# An antibody Fv against a Bacteroidota HTH-domain protein

The binder covers a mostly helical surface on a putative transcription regulator from Bacteroidota that contains a helix-turn-helix (HTH) domain. The site mixes charged, polar and hydrophobic side chains and extends into adjoining loops.

Target sequence: MRLKPISNESEYDYWLNWVDEAFDKQIKPGTIEGDKLSVVLLLIKDYEDKNYSIPSADPIEVIKLKMEEKGLKNKDLTQILGLDKSYISAILNRKKPLTLTIAKQLHKQLGVSAEALLV

Starting Fv: VH: EVQLVQSGAEVKKPGSSVKVSCKASGGLSEYDAISWVRQAPGQGLEWMGGISLFDDTTNYAQKFQGRVTITADESTSTAYMELSSLRSEDTAVYYCARGVYRGNQLRSWGQGTLVTVSS VL: NFMLTQPHSVSESPGKTVTISCTRSSGSIRSNYLYWYQQRPGSAPTTVIYRSNKRPSGVPDRFSGSIDSSSNSASLTISGLKTEDEADYYCQSYDVSLSVNVFGGGTKLTVL

Computed backbone of the complex, before any changes:
Amino acid sequence: MRLKPISNESEYDYWLNWVDEAFDKQIKPGTIEGDKLSVVLLLIKDYEDKNYSIPSADPIEVIKLKMEEKGLKNKDLTQILGLDKSYISAILNRKKPLTLTIAKQLHKQLGVSAEALLV
Amino acid sequence: EVQLVQSGAEVKKPGSSVKVSCKASGGLSEYDAISWVRQAPGQGLEWMGGISLFDDTTNYAQKFQGRVTITADESTSTAYMELSSLRSEDTAVYYCARGVYRGNQLRSWGQGTLVTVSS
Amino acid sequence: NFMLTQPHSVSESPGKTVTISCTRSSGSIRSNYLYWYQQRPGSAPTTVIYRSNKRPSGVPDRFSGSIDSSSNSASLTISGLKTEDEADYYCQSYDVSLSVNVFGGGTKLTVL
């Protein structure tokens, strides 16, 4: 199958199976086969983020929902992000922008979809 | 073939924490995922959470959210699971298991680590 | 989260065929792949079926997996039962939306 963005469940299933077989071959990073595996994993992740993520019209609402899911309060974000409480509150009340740096930390630390944060 | 070797059995008091290690003898790569699964005496398998090295994400079962922390150190090819605020019902054998990407398949399993929580 | 329900125990005679069911509580059984693990007493689990119907290298072809959409279940079928097949069997699936793994409760297989 050609290497292109995944557009349906049949293509998704094909590439998931391909990844399972690649795992059995013990493909190493930094090889031609490893580069292909890395690209396939990115395509699988892109499809999952688009088709299995929580829909949102607003990145701030996505962050608030994820905080509620994990039982986090604004004060917990001060430690996670290394920012003061008033700045966190300003971001969540849309008085300050959600910067790319902060979005990357939220994705990494809370597991929020990068696509949802970069709308 | 990759073998997963876990740290030895531990006896802990209620309210303390335990950190179990899981070393991949063949190494860990950016394609690997490590899951942690526990089994209380006479009970079934219970997934606790996992780490995907591909995108540095961690995900936890809701039951353990806030009490479990899963990490990996690629330089030592070792994953860790730390469970805090231990209770007697946390007495179990703790397994690590290795898969690719998100760890959908748990192909290789460690030998298990018995953690006993008793007063 | 969906749940996976297995019978607590099944038994059958050597040489016969047994089927262990794994029923999904919500959403379609076809939405996510099913995995099956064998666990003998005192040992770590080992994979016997992956991606619903495939066998890892070294697993005998008398082990097979299937999906039934009408009952919303997966099945592990073991034909030509041998005494060494006596073990606990677990089904597992992955919830992509929540990024969590789900295990069935396990089935104790007794070979009489």
């Amino acid at each position: 199958m050609r290497l292109k963005p995944i557009s349906n469940e049949s293509e998704y299933d094909y590439w998931l199976n391909w990844v399972d077989e690649a795992f059995d071959k013990q493909i190493k990073p930094g090889t031609i086969e490893g580069d292909k595996l890395s690209v396939v994993l990115l395509l699988i992740k892109d499809y999952e983020d688009k088709n299995y993520s929580i829909p949102s019209a607003d990145p701030i609402e996505v962050i608030k929902l994820k905080m509620e899911e994990k039982g986090l309060k604004n004060k917990d974000l001060t430690q996670i992000l290394g920012l003061d409480k008033s700045y966190i509150s300003a971001i969540l009340n849309r008085k300050k922008p959600l910067t790319l740096t902060i979005a990357k930390q939220l994705h990494k630390q809370l597991g929020v979809s990068a696509e949802a944060l970069l709308v | 073939e990759v073998q997963l070797v876990q740290s030895g059995a531990e006896v802990k008091k209620p309210g303390s924490s335990v950190k179990v290690s899981c070393k991949a003898s063949g190494g860990l790569s950016e394609y690997d995922a490590i899951s942690w699964v526990r089994q209380a005496p006479g009970q079934g398998l219970e997934w606790m959470g996992g780490i995907s090295l591909f995108d540095d994400t961690t995900n936890y079962a809701q039951k353990f959210q806030g009490r479990v922390t899963i990490t990996a150190d690629e330089s030592t090819s070792t994953a860790y699971m730390e469970l805090s605020s231990l209770r007697s019902e946390d007495t179990a054998v703790y397994y690590c298991a290795r898969g690719v990407y998100r760890g959908n398949q748990l192909r290789s399993w460690g030998q298990g680590t018995l953690v006993t929580v008793s007063s | 989260n969906f749940m996976l329900t297995q019978p607590h125990s099944v038994s059958e005679s050597p040489g016969k065929t047994v089927t262990i069911s794994c029923t999904r509580s919500s959403g379609s059984i076809r939405s996510n792949y099913l995995y099956w693990y064998q666990q003998r007493p005192g040992s770590a689990p080992t994979t016997v079926i992956y991606r619903s119907n495939k066998r890892p290298s070294g697993v005998p072809d008398r082990f097979s997996g299937s999906i039934d959409s009408s009952s919303n279940s997966a099945s592990l079928t073991i034909s030509g039962l041998k005494t060494e097949d006596e073990a606990d069997y677990y089904c597992q699936s992955y919830d992509v939306s929540l990024s969590v793994n789900v295990f069935g409760g396990g089935t104790k297989l007794t070979v009489l």

Binder residues are marked HC (heavy chain) or LC (light chain), and unmarked residues belong to the target. Numbering is sequential along each chain and follows no antibody scheme. All structures and outcomes here are computed predictions, untested by experiment. Each step modifies the best design so far, called the baseline.

## Step 1: HC Y31F + HC Q105R

Bearing HC Y31F + HC Q105R, the binder is predicted to bind more strongly than the starting design. HC Phe31 gives up the tyrosine's hydrogen bonds to Ser38 and the Gly34 backbone but still nestles against Pro29, Gly34, Leu37, Ser38 and Leu41. HC Gln105 only grazes Asp20, whereas arginine forms salt bridges with Asp20 and Asp24. Either substitution could contribute, and both enter the baseline.

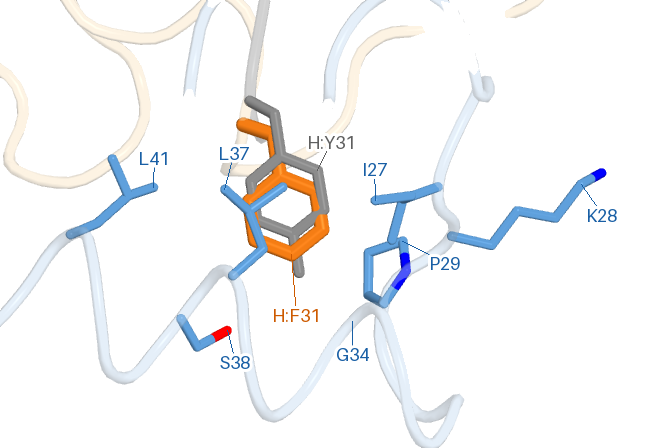
HC Y31F beside Pro29, Leu37, Ser38 and Leu41, with the old side chain gray, the new one orange and target residues blue. Throughout, dashed lines are the polar contacts of just the one model drawn; some don't hold up in repeat predictions, and the text doesn't count them.

## Step 2: HC R105K

In the model, HC R105K leaves the binder about as sticky toward the target as before. Lysine keeps the salt bridge to Asp24 and rests against Asp20, where arginine pairs with both. Either cation seems adequate beside these carboxylates. The baseline keeps arginine.

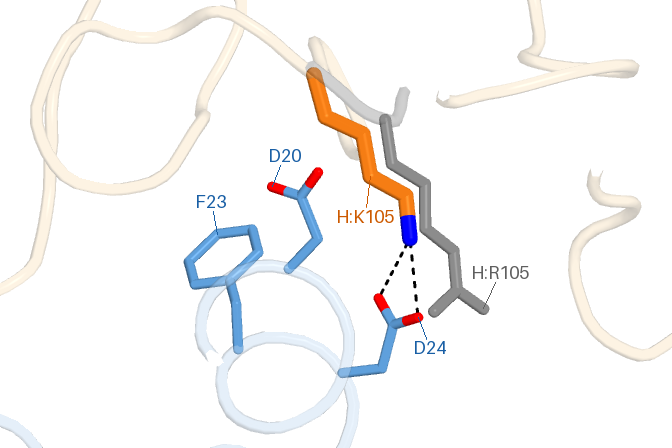
HC R105K with Asp20, Phe23 and Asp24.

## Step 3: HC R102W + LC S97K

The HC R102W + LC S97K variant is expected to bind less tightly than the baseline. HC Arg102 pairs with Glu48 while sitting near the like-charged Lys45; tryptophan hardly reaches either. LC Lys97 trades serine's glancing contact with Tyr52 for packing on Ile54, and LC Tyr50 comes to touch Asp20. The lost salt bridge is a plausible cost, though the effects cannot be separated. Neither substitution is kept.

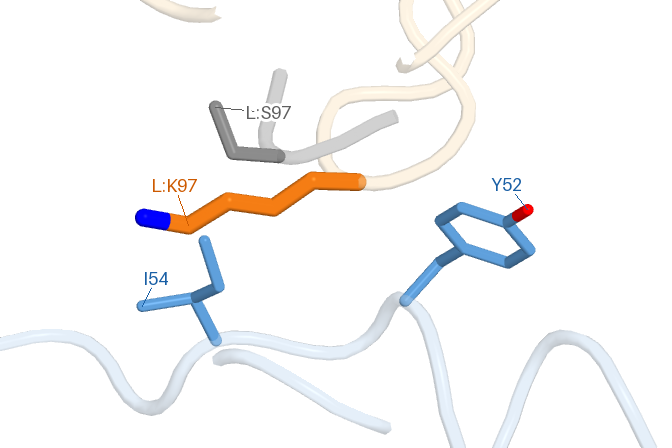
LC S97K near Tyr52 and Ile54, with the old binder laid onto the new pose.

## Step 4: HC R105H + HC R107E

The modeled complex suggests that HC R105H + HC R107E loosens binding relative to the baseline. HC His105 loses the salt bridges to Asp20 and Asp24 and finds no stable partner. HC Glu107 still lies against Phe23 but brings negative charge close to those same aspartates, and the pose shifts. Attraction has probably given way to repulsion. Both arginines stay.

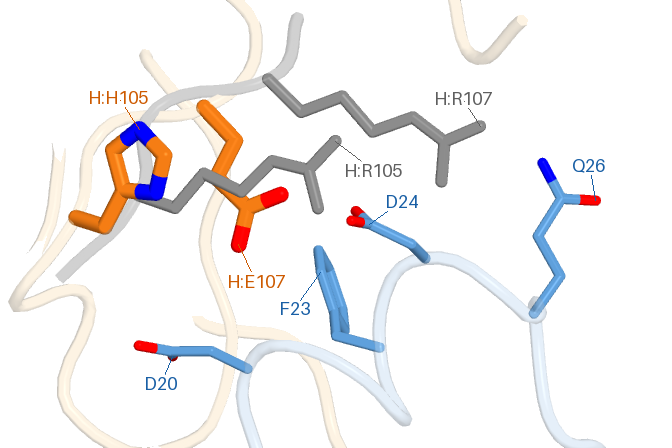
HC R105H + HC R107E with Asp20, Phe23, Asp24 and Gln26.

## Step 5: HC S29I

The next substitution is HC S29I, and the computed outcome for binding is essentially no change. Serine and isoleucine both lean on Pro29, in a target loop. Although the pose moves, the larger side chain finds no further partner, which may be why its hydrophobic bulk buys nothing. Serine remains.

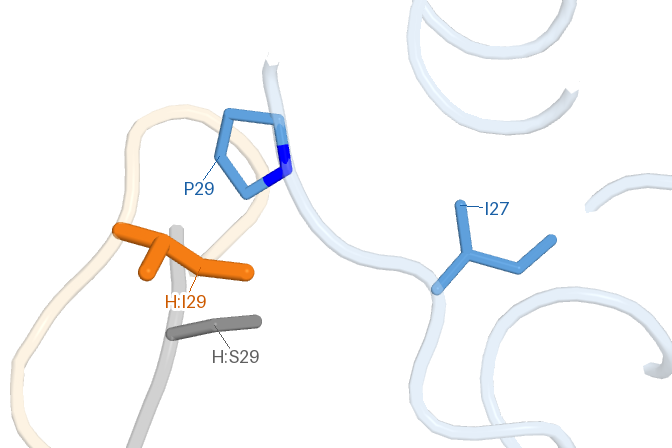
HC S29I beside Ile27 and Pro29.

## Step 6: HC F54A

For HC F54A, the predicted outcome is a large loss of affinity. HC Phe54, in CDR-H2, lays its ring on Leu41 and Leu42, while alanine makes no lasting contact. Covering these leucines appears to matter a great deal, and a new contact between LC Tyr50 and Asp20 does not compensate. The substitution is dropped.

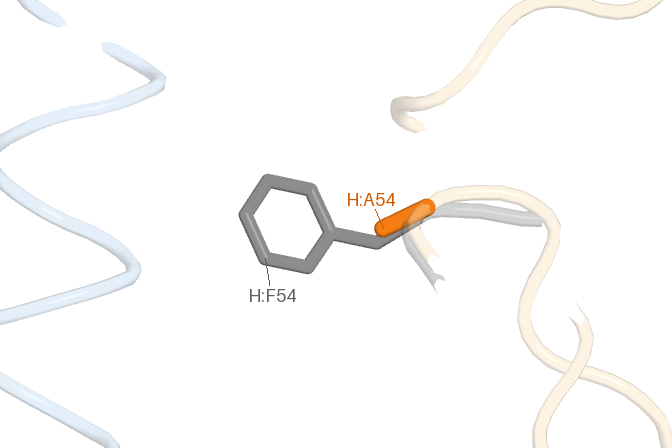
HC F54A, with the old binder laid onto the new pose and no target residue close enough to draw.

## Step 7: HC F31I

With HC F31I, the binder is predicted to bind less strongly than the baseline. The CDR-H1 phenylalanine spans Pro29, Gly34, Leu37, Ser38 and Leu41. In a shifted pose, isoleucine retains only Leu37 and meets Val19, Ala22 and Phe23 instead. HC Glu30 moves onto Ser38 and Leu41, and HC Ser29 leaves Pro29. A flat ring seems to fit here better than a branched chain, and phenylalanine stays.

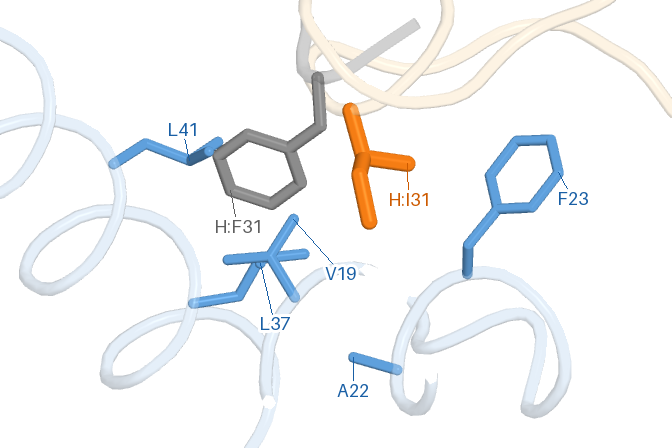
HC F31I among Val19, Ala22, Phe23 and Leu37, with the old binder superposed on the new pose.

## Step 8: HC Y101L + LC Y50R

As modeled, HC Y101L + LC Y50R renders the binder less sticky toward the target. HC Tyr101, in CDR-H3, packs against Leu41, Ile44 and Glu48 and hydrogen-bonds to Glu48. Leucine touches Ile44 and Lys45 and has no hydroxyl to offer.

In the framework, LC Arg50 pairs with Asp20 and Asp24 where tyrosine has no firm contact. The pose shifts, with HC Arg102 gaining a salt bridge to Asp49 and HC Arg105 losing its own to Asp24. The missing HC tyrosine, competition between arginines, or both could be responsible. The baseline stands.

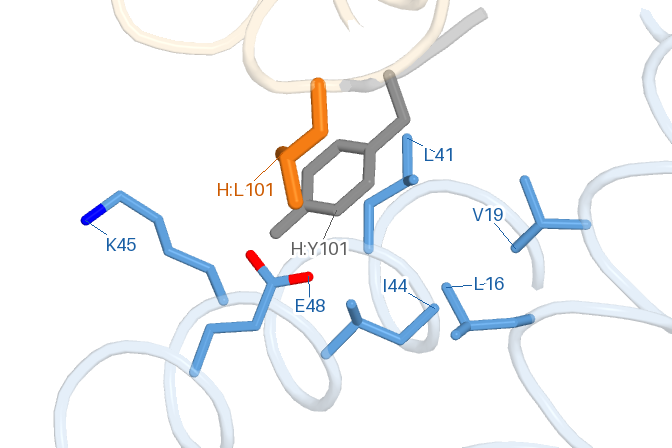
HC Y101L with Leu41, Ile44, Lys45 and Glu48.

## Step 9: HC F54D

The HC F54D variant should, by prediction, bind far less tightly than the baseline. Aspartate gives up the ring's packing on Leu41 and Leu42 and holds on to nothing, as one might expect of a carboxylate facing leucines. The binder repositions, gaining LC contacts with Asp13, Leu16 and Asp20 while HC Val100 leaves Val19. Phenylalanine is retained.

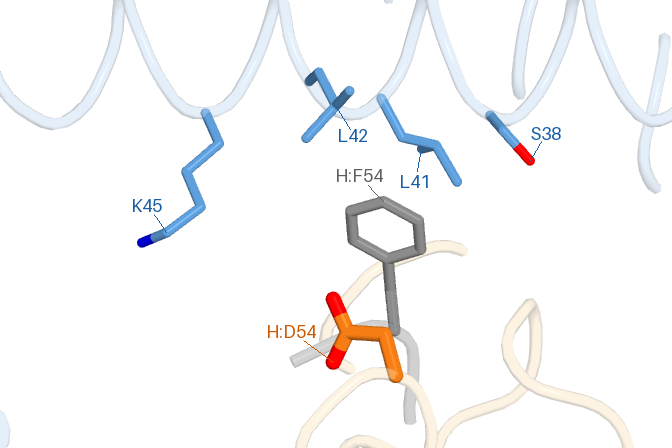
HC F54D near Ser38, Leu41, Leu42 and Lys45.

## Step 10: LC N32K

The modeled complex indicates that LC N32K tightens binding relative to the baseline. The CDR-L1 asparagine has no consistent partner. Lysine reaches Glu9 and Asp13 with salt bridges and lies along Tyr12, Asp13 and Leu16, so both its charge and its length probably help. As the pose adjusts, HC Arg102 pairs with Asp49, and hydrogen bonds form from HC Arg107 to the Phe23 backbone and from LC Tyr33 to Tyr12. This becomes the baseline.

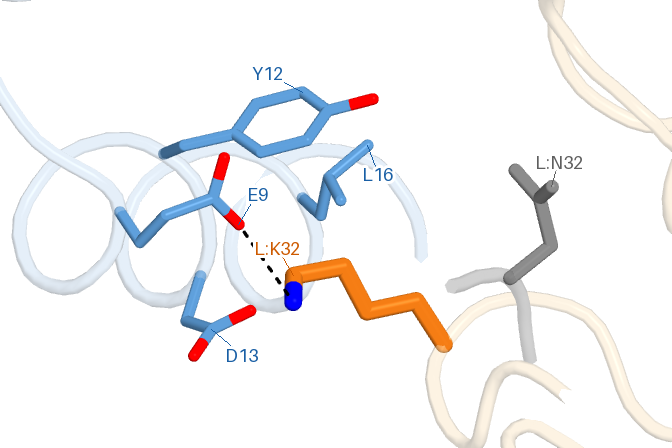
LC N32K with Glu9, Tyr12, Asp13 and Leu16, the old binder laid onto the new pose.

## Step 11: HC D55L

The binder now receives HC D55L, and the computed outcome is improved binding. HC Asp55 pairs with Lys45 in the starting design but scarcely reaches it in the current baseline. Leucine packs against that lysine, presumably along its hydrocarbon stem, and HC Arg102 no longer sits close to the lysine's like charge. Both effects may contribute. The substitution is carried forward.

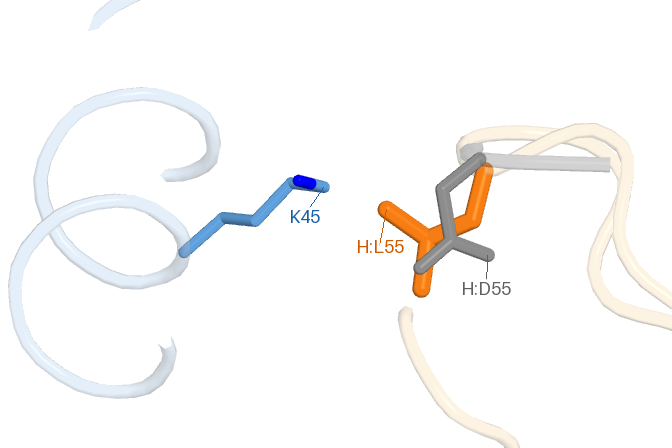
HC D55L beside Lys45.

## Step 12: LC R51M

For LC R51M, the prediction is about the same affinity. The CDR-L2 arginine touches Leu16 and pairs with Asp20, while methionine rests on Leu16, Asn17 and Asp20. Nearby, LC Arg30 gains a salt bridge to Asp13 as LC Lys32 lets go of Glu9 and Tyr12. Gains and losses appear to cancel, and the baseline keeps arginine.

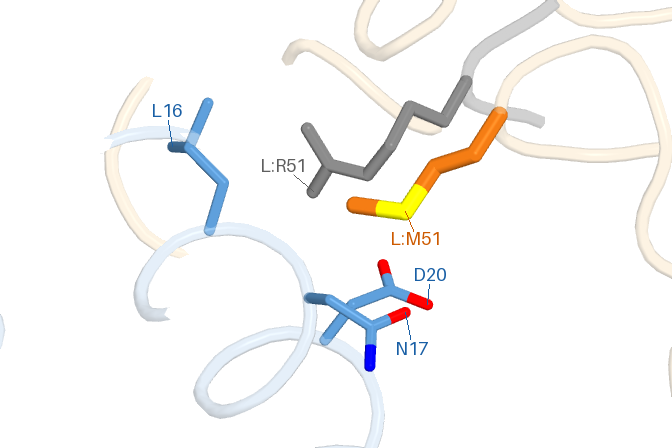
LC R51M with Leu16, Asn17 and Asp20.

## Step 13: HC R107L

Carrying HC R107L, the binder is predicted to bind with roughly unchanged strength. Arginine lies on Phe23 and pairs with Asp24, whereas leucine merely brushes Asp24. The contacts do not explain why losing these interactions costs so little, though HC Arg105 also serves that aspartate. The substitution is not adopted.

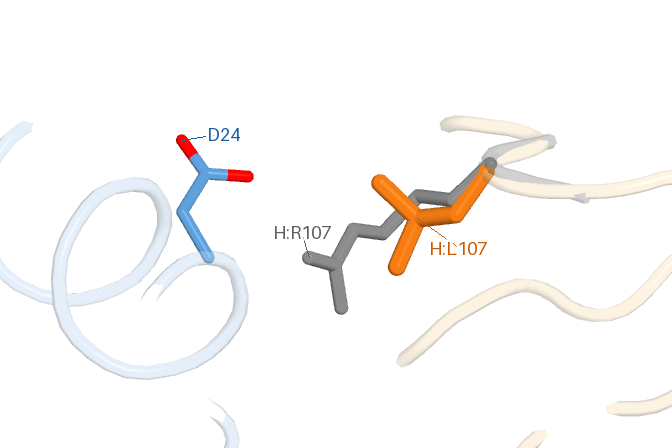
HC R107L near Asp24, with the old binder superposed on the new pose.

## Step 14: HC F54G

In the model, HC F54G makes the binder less sticky toward the target. The ring now covers Ser38 as well as Leu41 and Leu42, and glycine forfeits all of that packing. The decline is milder than with alanine or aspartate, but the baseline has changed, so glycine is not necessarily better tolerated. Phenylalanine stays.

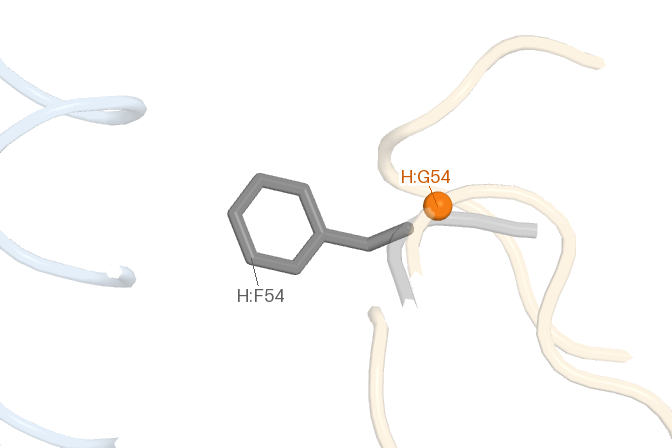
HC F54G, with the old binder laid onto the new pose and no target residue within drawing range.

## Step 15: LC K32R + LC S97A

The LC K32R + LC S97A variant is expected to bind less tightly than the baseline. LC Arg32 keeps lysine's contacts with Tyr12, Asp13 and Leu16 but lacks the salt bridge to Glu9. LC Ala97 loses serine's hydrogen bond to the Tyr52 backbone, and the bond from LC Tyr33 to Glu48 also disappears. Any of these losses may contribute, although the Glu9 bridge vanishes in step 12 without net cost. Both substitutions are discarded.

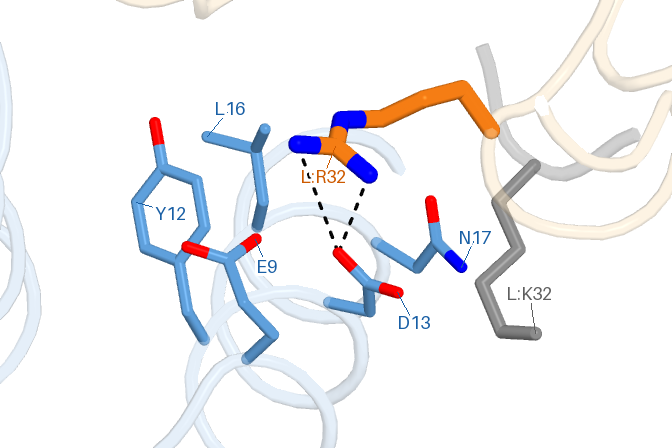
LC K32R with Glu9, Tyr12, Asp13 and Leu16, the old binder superposed on the new pose.

## Step 16: LC V96T

The modeled complex suggests that LC V96T makes little difference to binding. The CDR-L3 valine touches Glu48 and Tyr52. Threonine keeps only Tyr52, while LC Leu98 picks up Ile54. The similar shapes of valine and threonine may explain the tolerance. Valine remains.

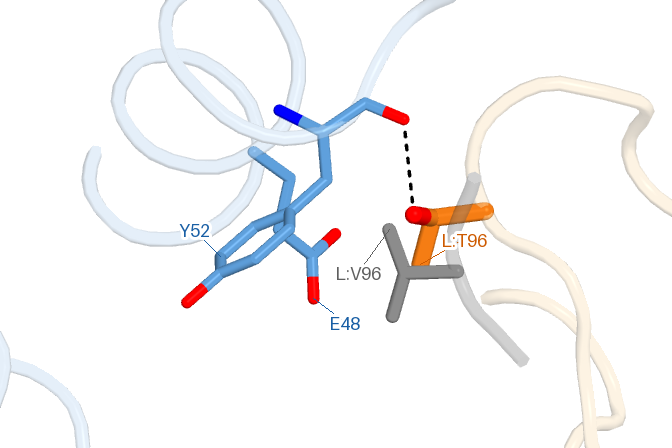
LC V96T beside Glu48 and Tyr52.

## The final design

The best design comes from step 11 and carries HC Y31F + HC D55L + HC Q105R + LC N32K. It is predicted to bind far better than the starting Fv, and its interface is modeled with confidence.

Final Fv: VH: EVQLVQSGAEVKKPGSSVKVSCKASGGLSEFDAISWVRQAPGQGLEWMGGISLFLDTTNYAQKFQGRVTITADESTSTAYMELSSLRSEDTAVYYCARGVYRGNRLRSWGQGTLVTVSS VL: NFMLTQPHSVSESPGKTVTISCTRSSGSIRSKYLYWYQQRPGSAPTTVIYRSNKRPSGVPDRFSGSIDSSSNSASLTISGLKTEDEADYYCQSYDVSLSVNVFGGGTKLTVL

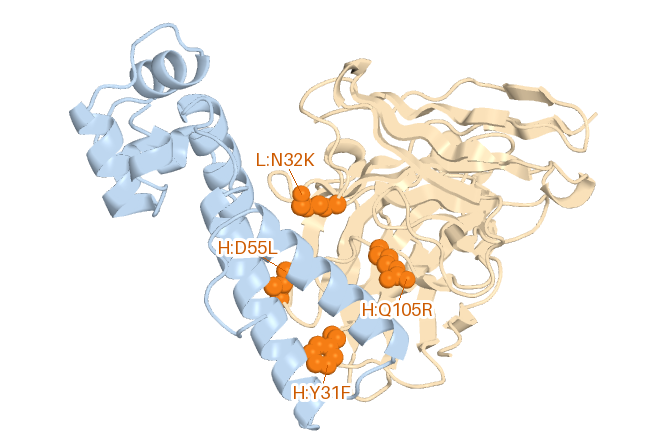
The final complex, with the target pale blue, the binder pale orange and side chains that differ from the start as orange spheres.

## What this target wants

The predictions favor aromatic rings along the helix bearing Leu41. The clearest case is HC Phe54 over Leu41 and Leu42, followed by HC Phe31 between that helix and Pro29. HC Tyr101 adds packing and a hydrogen bond to Glu48, though it is never varied alone. Beside Lys45, HC position 55 does better with leucine than with aspartate.

Along the acidic stretch, the models favor long, positive side chains: LC Lys32 at Glu9 and Asp13, and probably arginine or lysine at HC position 105, facing Asp20 and Asp24. Not every salt bridge is needed, since LC Arg51 and HC Arg107 each tolerate a hydrophobic replacement.

The predictions argue against a small or acidic residue at HC position 54 and against isoleucine at HC position 31. With less certainty, because the evidence comes from paired substitutions, they also discourage giving up polar contacts to Glu48 or placing negative charge beside Asp20 and Asp24.